# Fitting a nanobody to the strands and helices of KhpA

A protein surface that mixes greasy side chains, charges and exposed backbone poses a chemical problem. Covering hydrocarbon is favorable, but polar groups stripped of water need new partners. The target here was such a surface on KhpA, a bacterial RNA-binding protein, and the binder was a nanobody. All structures and binding effects below came from computation, with nothing measured experimentally.

Target sequence: MAVEELVSYIVKGLVDSPDHVLVNKVEGESTIMLELVVHPDDVELVRGEGGETLRHLKAVVSAASGRRKAILELMDGGSESSGEE

Starting nanobody: QVQLQESGGGLVQPGGSLRLSCAASGSFKGLQAMGWYRQDPGKGRELVALIYIDGATNYAGSVKGRFTISRDNAKNTVYLEMSSLKPEDTAVYYCNAYLAGPFGLDIIFWGQGTQVTVSS

The two are predicted to dock like this:
């Protein structure tokens, strides 16, 4: 299972509106960027308390990527929050 | 395959308004959402607004309350109404469309971009 398929599968299992999950892959020279969009009401489910769920998702993506470094970014529509990765 | 053509960009003074349009043509099988991203030189692109096929919307926090996305389903055209524009809104604005792809991935089609400049 490719890392992008894994992300889509996991996130759709986490959210209340799986039909609003969008996962796009952007390939760079040595990296793969996975851009994740979810329904605005699901942002906090994906982020988790204190950002912990998203941090764990990013760790899973990094560990599963193998050959190239995979990076997960949540493209949320929320207001300015702390700029933690 | 989807083709996207933006229009409506330009130069405007702070506090001004612009309306961007994105006309879509081609095959829309599997269409999930359409929307707008923006990009400054030397920076990554930033989500501005999305509208899903079911009518739900998603806005970046920095534009919420000032920008409105809408879709004319009959014409397959998406609009971005921008008001209370700030110099920070200066960017190239790209229209995009998400179509369902294999294995839970979405396929993105992009327009060519239109420049919006907010300056005195």
């Amino acid at each position: 299972m490719a890392v992008e398929e894994l992300v889509s599968y996991i996130v759709k299992g986490l959210v209340d509106s799986p039909d609003h999950v969008l996962v796009n892959k952007v390939e760079g020279e040595s990296t793969i960027m996975l851009e994740l969009v979810v329904h605005p009401d699901d942002v906090e489910l994906v982020r988790g308390e204190g950002g912990e769920t998203l941090r764990h998702l990013k760790a899973v993506v990094s560990a599963a990527s193998g050959r190239r470094k995979a990076i997960l970014e949540l493209m949320d529509g929320g207001s300015e929050s702390s700029g933690e990765e | 395959q989807v083709q996207l053509q933006e229009s409506g960009g330009g130069l405007v003074q702070p506090g001004g308004s612009l309306r961007l349009s994105c006309a879509a043509s081609g095959s829309f099988k599997g269409l999930q959402a359409m929307g707008w991203y923006r990009q400054d030189p030397g920076k990554g692109r930033e989500l501005v607004a999305l509208i899903y096929i079911d009518g739900a919307t998603n806005y970046a926090g920095s534009v919420k309350g000032r920008f409105t996305i809408s879709r004319d389903n009959a014409k397959n055209t998406v609009y971005l109404e921008m008001s209370s524009l700030k110099p920070e809104d200066t960017a190239v604005y790209y229209c995009n469309a998400y179509l369902a792809g294999p294995f839970g991935l979405d396929i993105i089609f992009w327009g060519q971009g239109t420049q919006v400049t907010v300056s005195s």

Numbering runs sequentially along each chain and follows no antibody scheme. Mutations are always in the nanobody, and the residues they contact belong to the target. Each trial modified the reference, meaning the best design so far, and was compared with it.

## CDR2 and CDR3 across the target's strands

Trial 1 introduced N58H in CDR2, where asparagine hydrogen-bonded to the backbone of target V38 and lay against P40. Relative to the reference, the predicted interaction was neither stronger nor weaker. Histidine kept those contacts and also bonded to the backbone of target D76, but this bought no clear gain, and the starting design remained the reference.

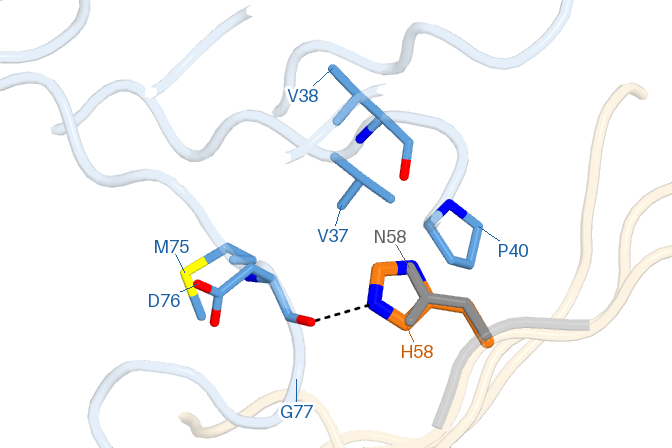
N58H is shown near target V38, P40 and D76, with the old side chain gray, the new one orange and target residues blue. Here and below, any dashes link polar atoms that lie close in one sampled model; the text goes by what most predictions agree on, which may be fewer bonds.

Trial 2 combined Y52L/F103W. Y52, in CDR2, bonded to the backbone of target H20 and rested on H20 and L22, while F103, in CDR3, touched the helical E5. The pair greatly weakened predicted binding, and the complex could not be modelled reliably. Leucine lacks tyrosine's ring and hydroxyl, a plausible cause, although the bulkier tryptophan may have contributed.

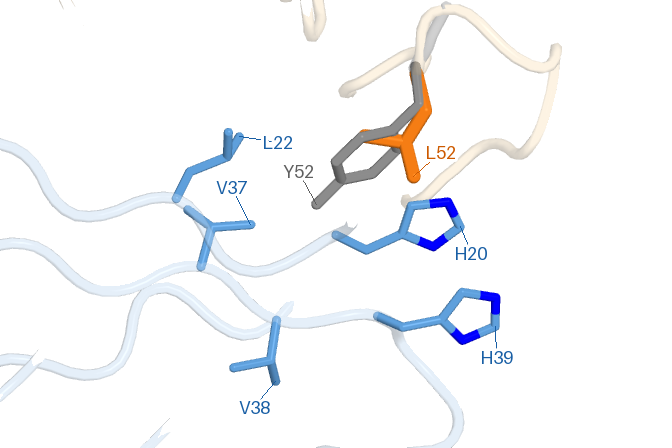
Y52L is overlaid on the earlier design's pose, beside target H20 and L22.

Trial 3 tested Y52Q/D106L, replacing the same tyrosine and a CDR3 aspartate that touched target L22 and paired backbone to backbone with V23. With these installed, the binder was predicted to be far inferior. No dependable pose emerged. Glutamine can hydrogen-bond but probably covers L22 less well than a ring does, though its effect could not be separated from that of D106L.

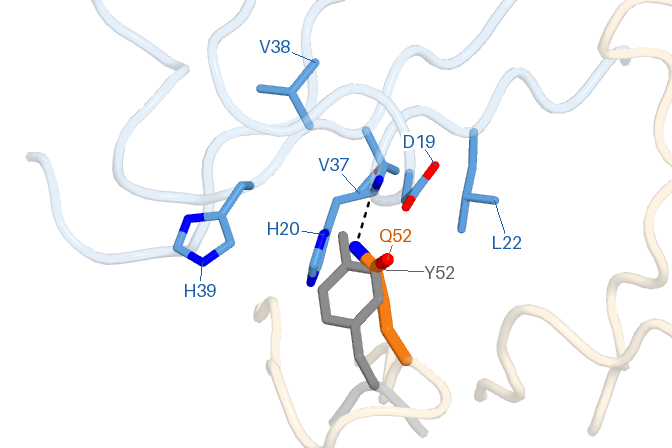
Y52Q is shown with target H20, L22 and V37.

Trial 4 made T57A/L105F. T57 in CDR2 only grazed target P40, whereas L105 in CDR3 sat between helix and strand, against E4 and V23. The variant appeared to underperform the reference in the prediction. Alanine made no lasting contact, and phenylalanine kept E4 but lost V23. Either change could have been responsible.

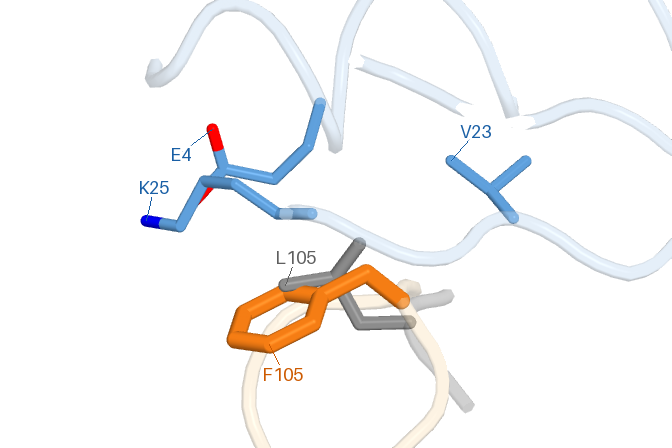
L105F is shown among target E4, V23 and K25.

Trial 5 paired N58H, at the contact with target V38 and P40, with I108V, which shortened a CDR3 side chain lying against N24. Together they made the predicted interaction stronger, and both entered the reference. Histidine again reached the D76 backbone, valine still touched N24, and a salt bridge from framework R45 to target E35 disappeared. Since N58H alone had been neutral, the gain seemed to require I108V, alone or in combination. The contacts did not explain why.

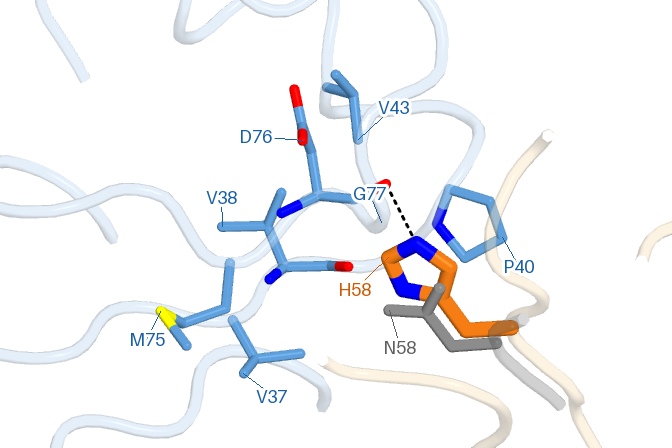
N58H is shown near target V38, P40 and D76.

Trial 6 tried L50Y/L105Q. L50 in CDR2 brushed the strand residues L22 and V37, and L105 lay against target E4 and V23. These mutations sharply weakened predicted binding. Tyrosine pressed against L22 and V37 and bonded to N24, while glutamine only skimmed E5. The pose shifted: nanobody A33 and Y37 gained contacts, but Q32 left target L22, and H58 left V38 and P40. The larger ring may have displaced the nanobody, or the polar glutamine may have loosened CDR3.

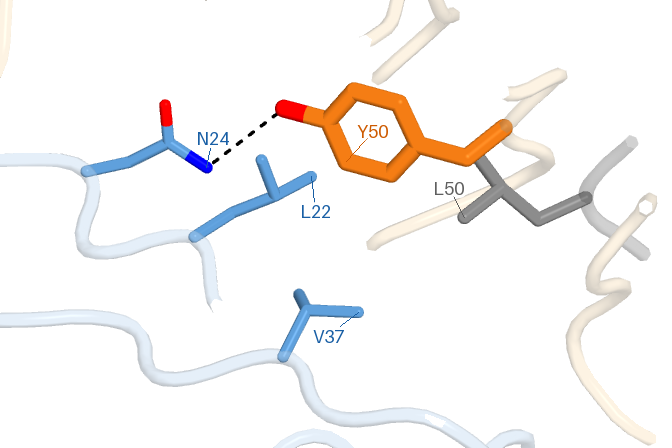
L50Y is shown with target L22, N24 and V37.

## Around the target's H20 and L22

Trial 7 made A56V in CDR2, where alanine scarcely reached the target's loop residues H20 and H39. With valine installed, the binder was predicted to be superior, and it became the reference. Valine settled against both histidines. Its extra methyl groups probably filled a small gap without pushing neighboring residues aside.

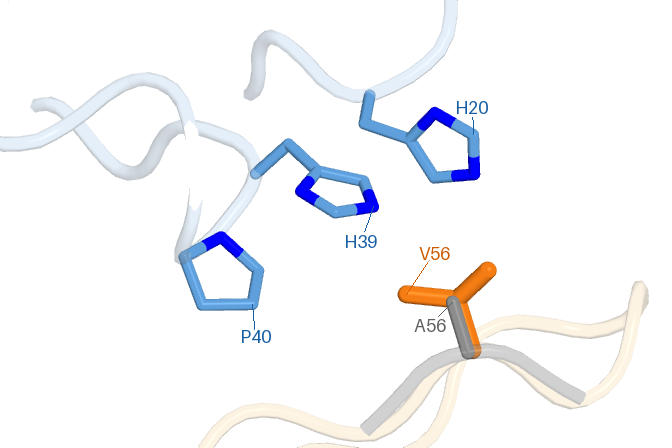
A56V is shown beside target H20, H39 and P40.

Trial 8 combined T57L, at the slight contact with target P40, and Y98L, which replaced a CDR3 ring resting on L22. The variant appeared to fall far short of the reference in the prediction. Its placement was too uncertain to assign contacts. Losing aromatic cover over L22 was a reasonable explanation, but T57L could not be excluded.

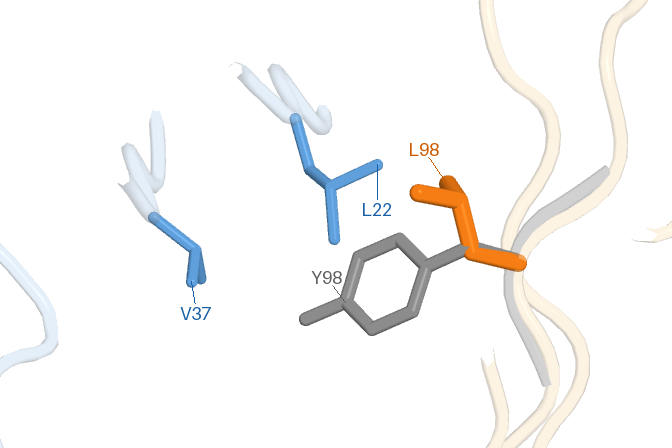
Y98L is overlaid on the earlier design's pose, near target L22 and V37.

Trial 9 tested Y52F/T57N, removing the hydroxyl that bonded to the target's H20 backbone and replacing the threonine near P40. Relative to the reference, the predicted interaction was weaker. Phenylalanine still covered H20 and L22 but made no hydrogen bond. Asparagine remained marginal at P40, and nanobody D54 leaned onto H20. The milder loss than in the earlier Y52 trials suggested that the ring preserved the pose and the hydroxyl added strength, although the accompanying mutations differed.

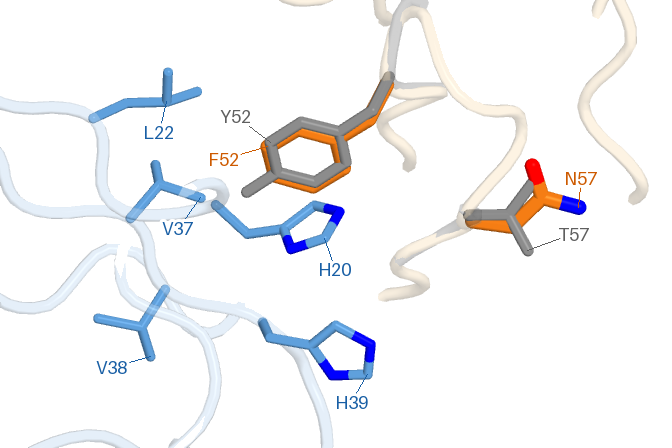
Y52F/T57N is shown with target H20, L22 and H39.

Trial 10 made L50I/V56Y, altering the light contact with target L22 and V37 and the snug one with H20 and H39. The pair weakened predicted binding substantially. Isoleucine met L22 and V37 more fully, and tyrosine extended across both histidines to P40, yet nanobody H58 lost its bond to the V38 backbone. Added bulk or altered branching may have nudged CDR2 out of position, costing more than the new packing repaid.

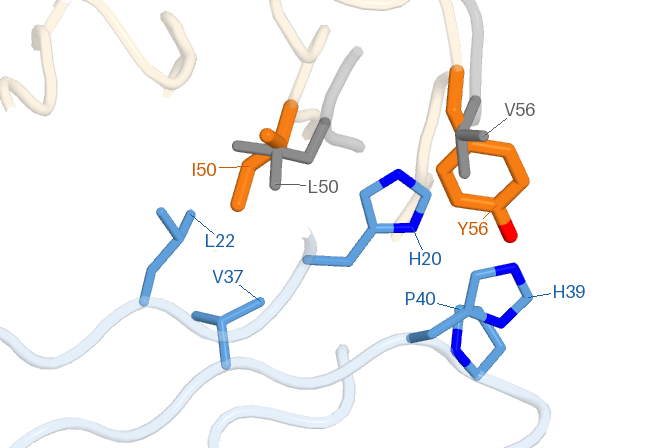
L50I/V56Y is shown among target H20, L22, V37, H39 and P40.

## CDR3 along the strand edge

Trial 11 combined L105F/D106H. The leucine touched target E4 and V23, and the aspartate touched L22 while pairing with the V23 backbone. The resulting binder was predicted to be about equivalent, so the reference stayed. Phenylalanine contacted E4 and K25, and nanobody Q32 slipped off L22. Histidine preserved the aspartate's contacts, probably because main-chain pairing needs no particular side chain. L105F was therefore tolerable in at least one setting.

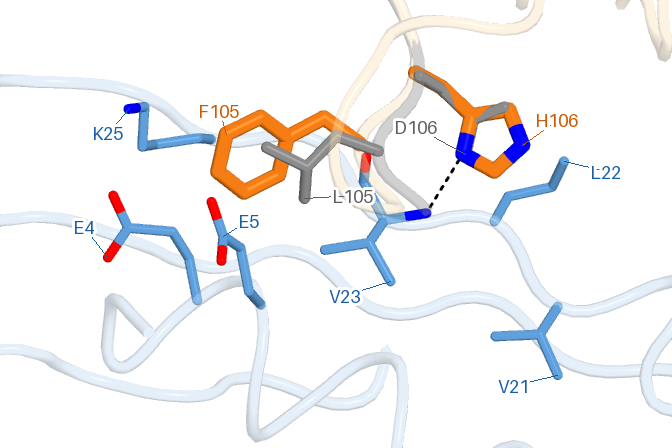
L105F/D106H is shown with target E4, L22, V23 and K25.

## CDR1 and CDR2 at the H20 loop

Trial 12 made D54T in CDR2, where aspartate hydrogen-bonded to target H20. With threonine in place, the binder appeared to match the reference in the prediction, and the mutation was not retained. Threonine kept the bond and added some packing against H20. A short polar side chain apparently sufficed without a negative charge.

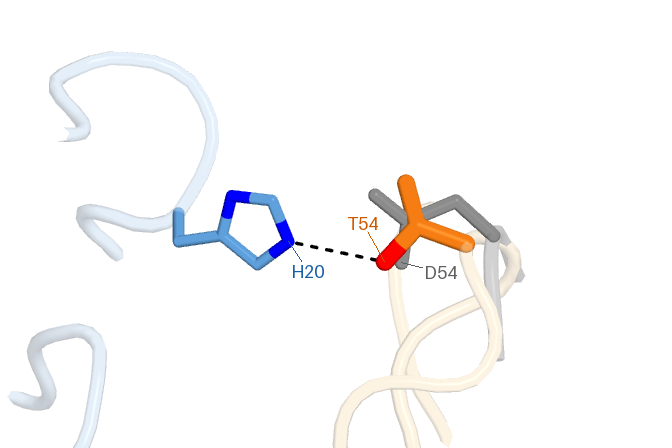
D54T is shown beside target H20.

Trial 13 introduced Y52R alone, replacing the tyrosine that covered target H20 and L22 and bonded to the H20 backbone. The predicted interaction was much weaker, with no trustworthy pose. This trial isolated the importance of position 52. Arginine can donate hydrogen bonds, but its flexible, charged side chain probably substituted poorly for a rigid ring beside a leucine.

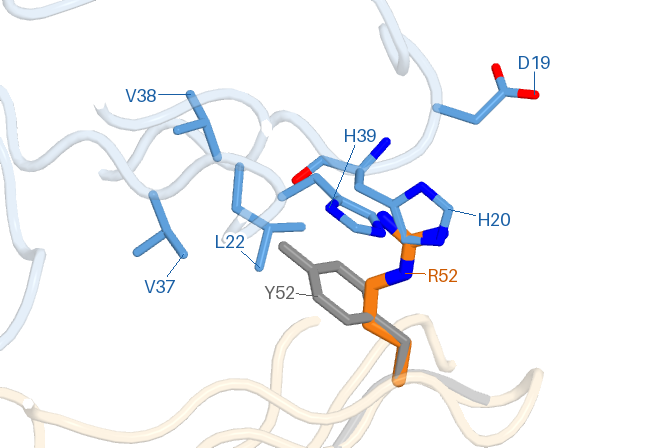
Y52R is overlaid on the earlier design's pose, near target D19, H20 and L22.

Trial 14 paired A33S, at a faint CDR1 contact with target L22, with D54L, at the hydrogen bond to H20. The pair severely weakened predicted binding and left the pose unresolved. Leucine cannot supply that bond, and serine would bring a polar group near a greasy residue, so either could have hurt.

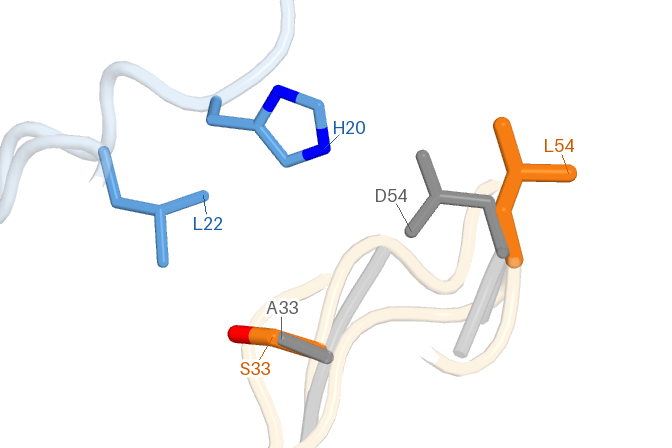
A33S/D54L is overlaid on the earlier design's pose, with target H20 and L22.

Trial 15 tested D54Y/T57I, changing the polar partner of target H20 and the threonine skimming P40. With these installed, the binder was predicted to be far inferior. Tyrosine found no stable contact and isoleucine hardly reached P40, although the salt bridge from nanobody R45 to target E35 returned. Tyrosine's hydroxyl probably lay too far out to replace aspartate's bond, but T57I may also have mattered.

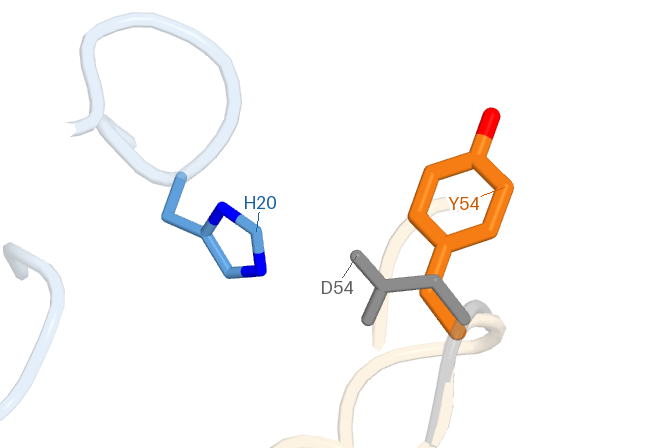
D54Y is shown with target H20.

Trial 16 made Y52H/D54Q, replacing both CDR2 residues that hydrogen-bonded to target H20. In the prediction, the variant appeared to trail the reference by a wide margin. No convincing pose was found. Both replacements can form hydrogen bonds, but histidine is shorter than tyrosine and glutamine longer than aspartate, suggesting that reach mattered as well as polarity.

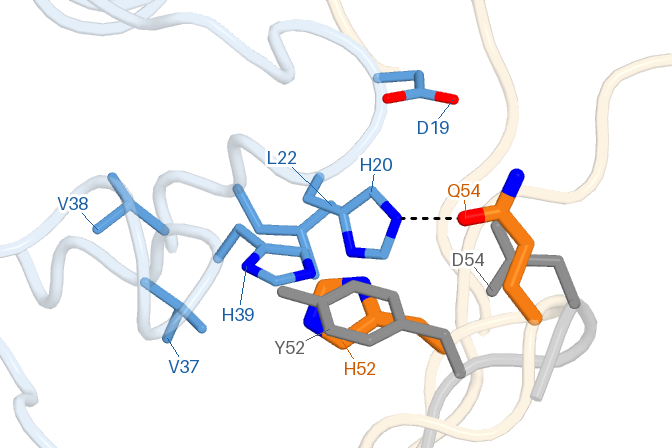
Y52H/D54Q is shown near target D19, H20 and L22.

Trial 17 combined Q32L/D54L. Q32 in CDR1 rested on target L22, and D54 bonded to H20. Relative to the reference, the predicted interaction was far weaker, and the binding arrangement was uncertain. D54L had now accompanied a large loss with different partners, which implicated the missing hydrogen bond without proving it responsible.

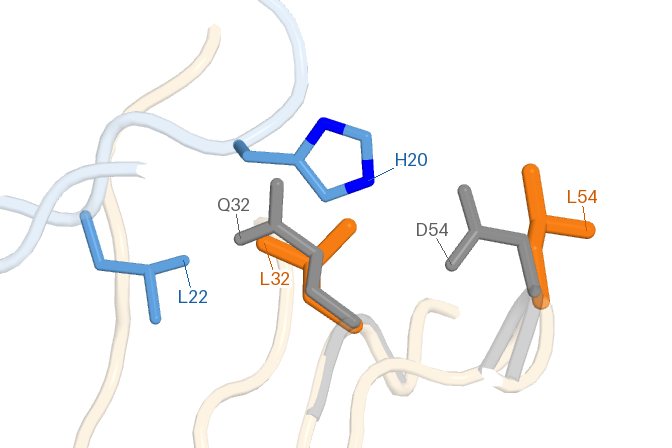
Q32L/D54L is overlaid on the earlier design's pose, beside target H20 and L22.

## The H20 loop and the neighboring helix

Trial 18 tried Q32R/G104P. The glutamine lay against target L22, and the CDR3 glycine bonded through its backbone to the helical S8. The pair improved predicted binding and became the reference. Arginine kept L22 and bonded to the backbones of D19 and V21. Proline gave up glycine's bond but nestled against E4, E5 and S8, while nanobody L105 gained K25 and F103 left E5. Arginine's reach and proline's stiffening of the loop were both plausible benefits, and neither was tested alone.

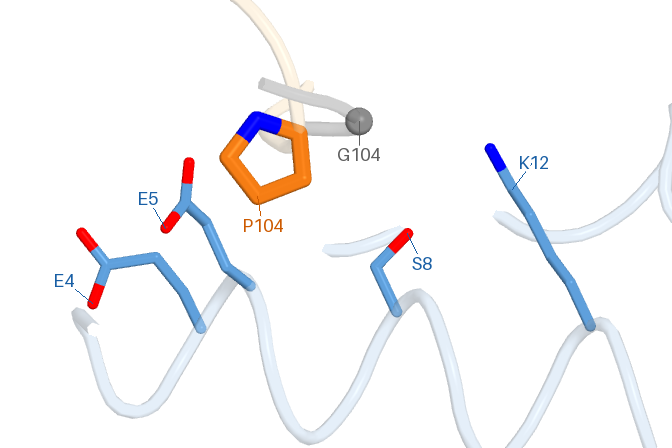
G104P is shown with target E4, E5, S8 and K12.

## The assembled interface

The best design carried Q32R/A56V/N58H/G104P/I108V. It was predicted to bind far better than the starting nanobody, with a confidently modelled interface.

Final nanobody: QVQLQESGGGLVQPGGSLRLSCAASGSFKGLRAMGWYRQDPGKGRELVALIYIDGVTHYAGSVKGRFTISRDNAKNTVYLEMSSLKPEDTAVYYCNAYLAGPFPLDIVFWGQGTQVTVSS

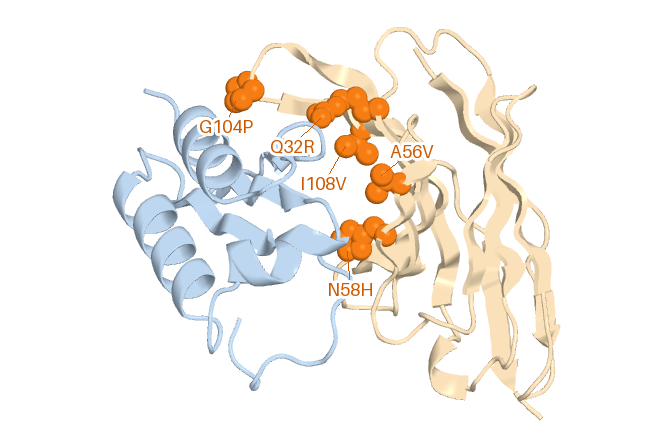
The whole final complex shows the target in pale blue and the nanobody in pale orange, with side chains that differ from the start as orange spheres.

The predictions favored an interface centered on target H20 and L22. Tyrosine at nanobody position 52 served both, and position 54 suited a short hydrogen-bonding residue, aspartate or threonine. Valine at 56 fitted against target H20 and H39, while Y98 covered L22. R32 and H58 found target backbone partners on either side, though neither showed a benefit alone.

In CDR3, the favored design paired the backbone of position 106, which tolerated aspartate or histidine, with target V23. It placed P104 and F103 against the helix, hydrophobic L105 between helix and strand, and the compact V108 against target N24.

The predictions argued against replacing Y52 and, less directly because the mutations came in pairs, against replacing Y98 or T57, putting tyrosine at 50 or 56, lengthening or making hydrophobic the side chain at 54, or making 105 polar. They favored modest additions of packing that preserved the hydrogen bonds to target H20, V23 and V38.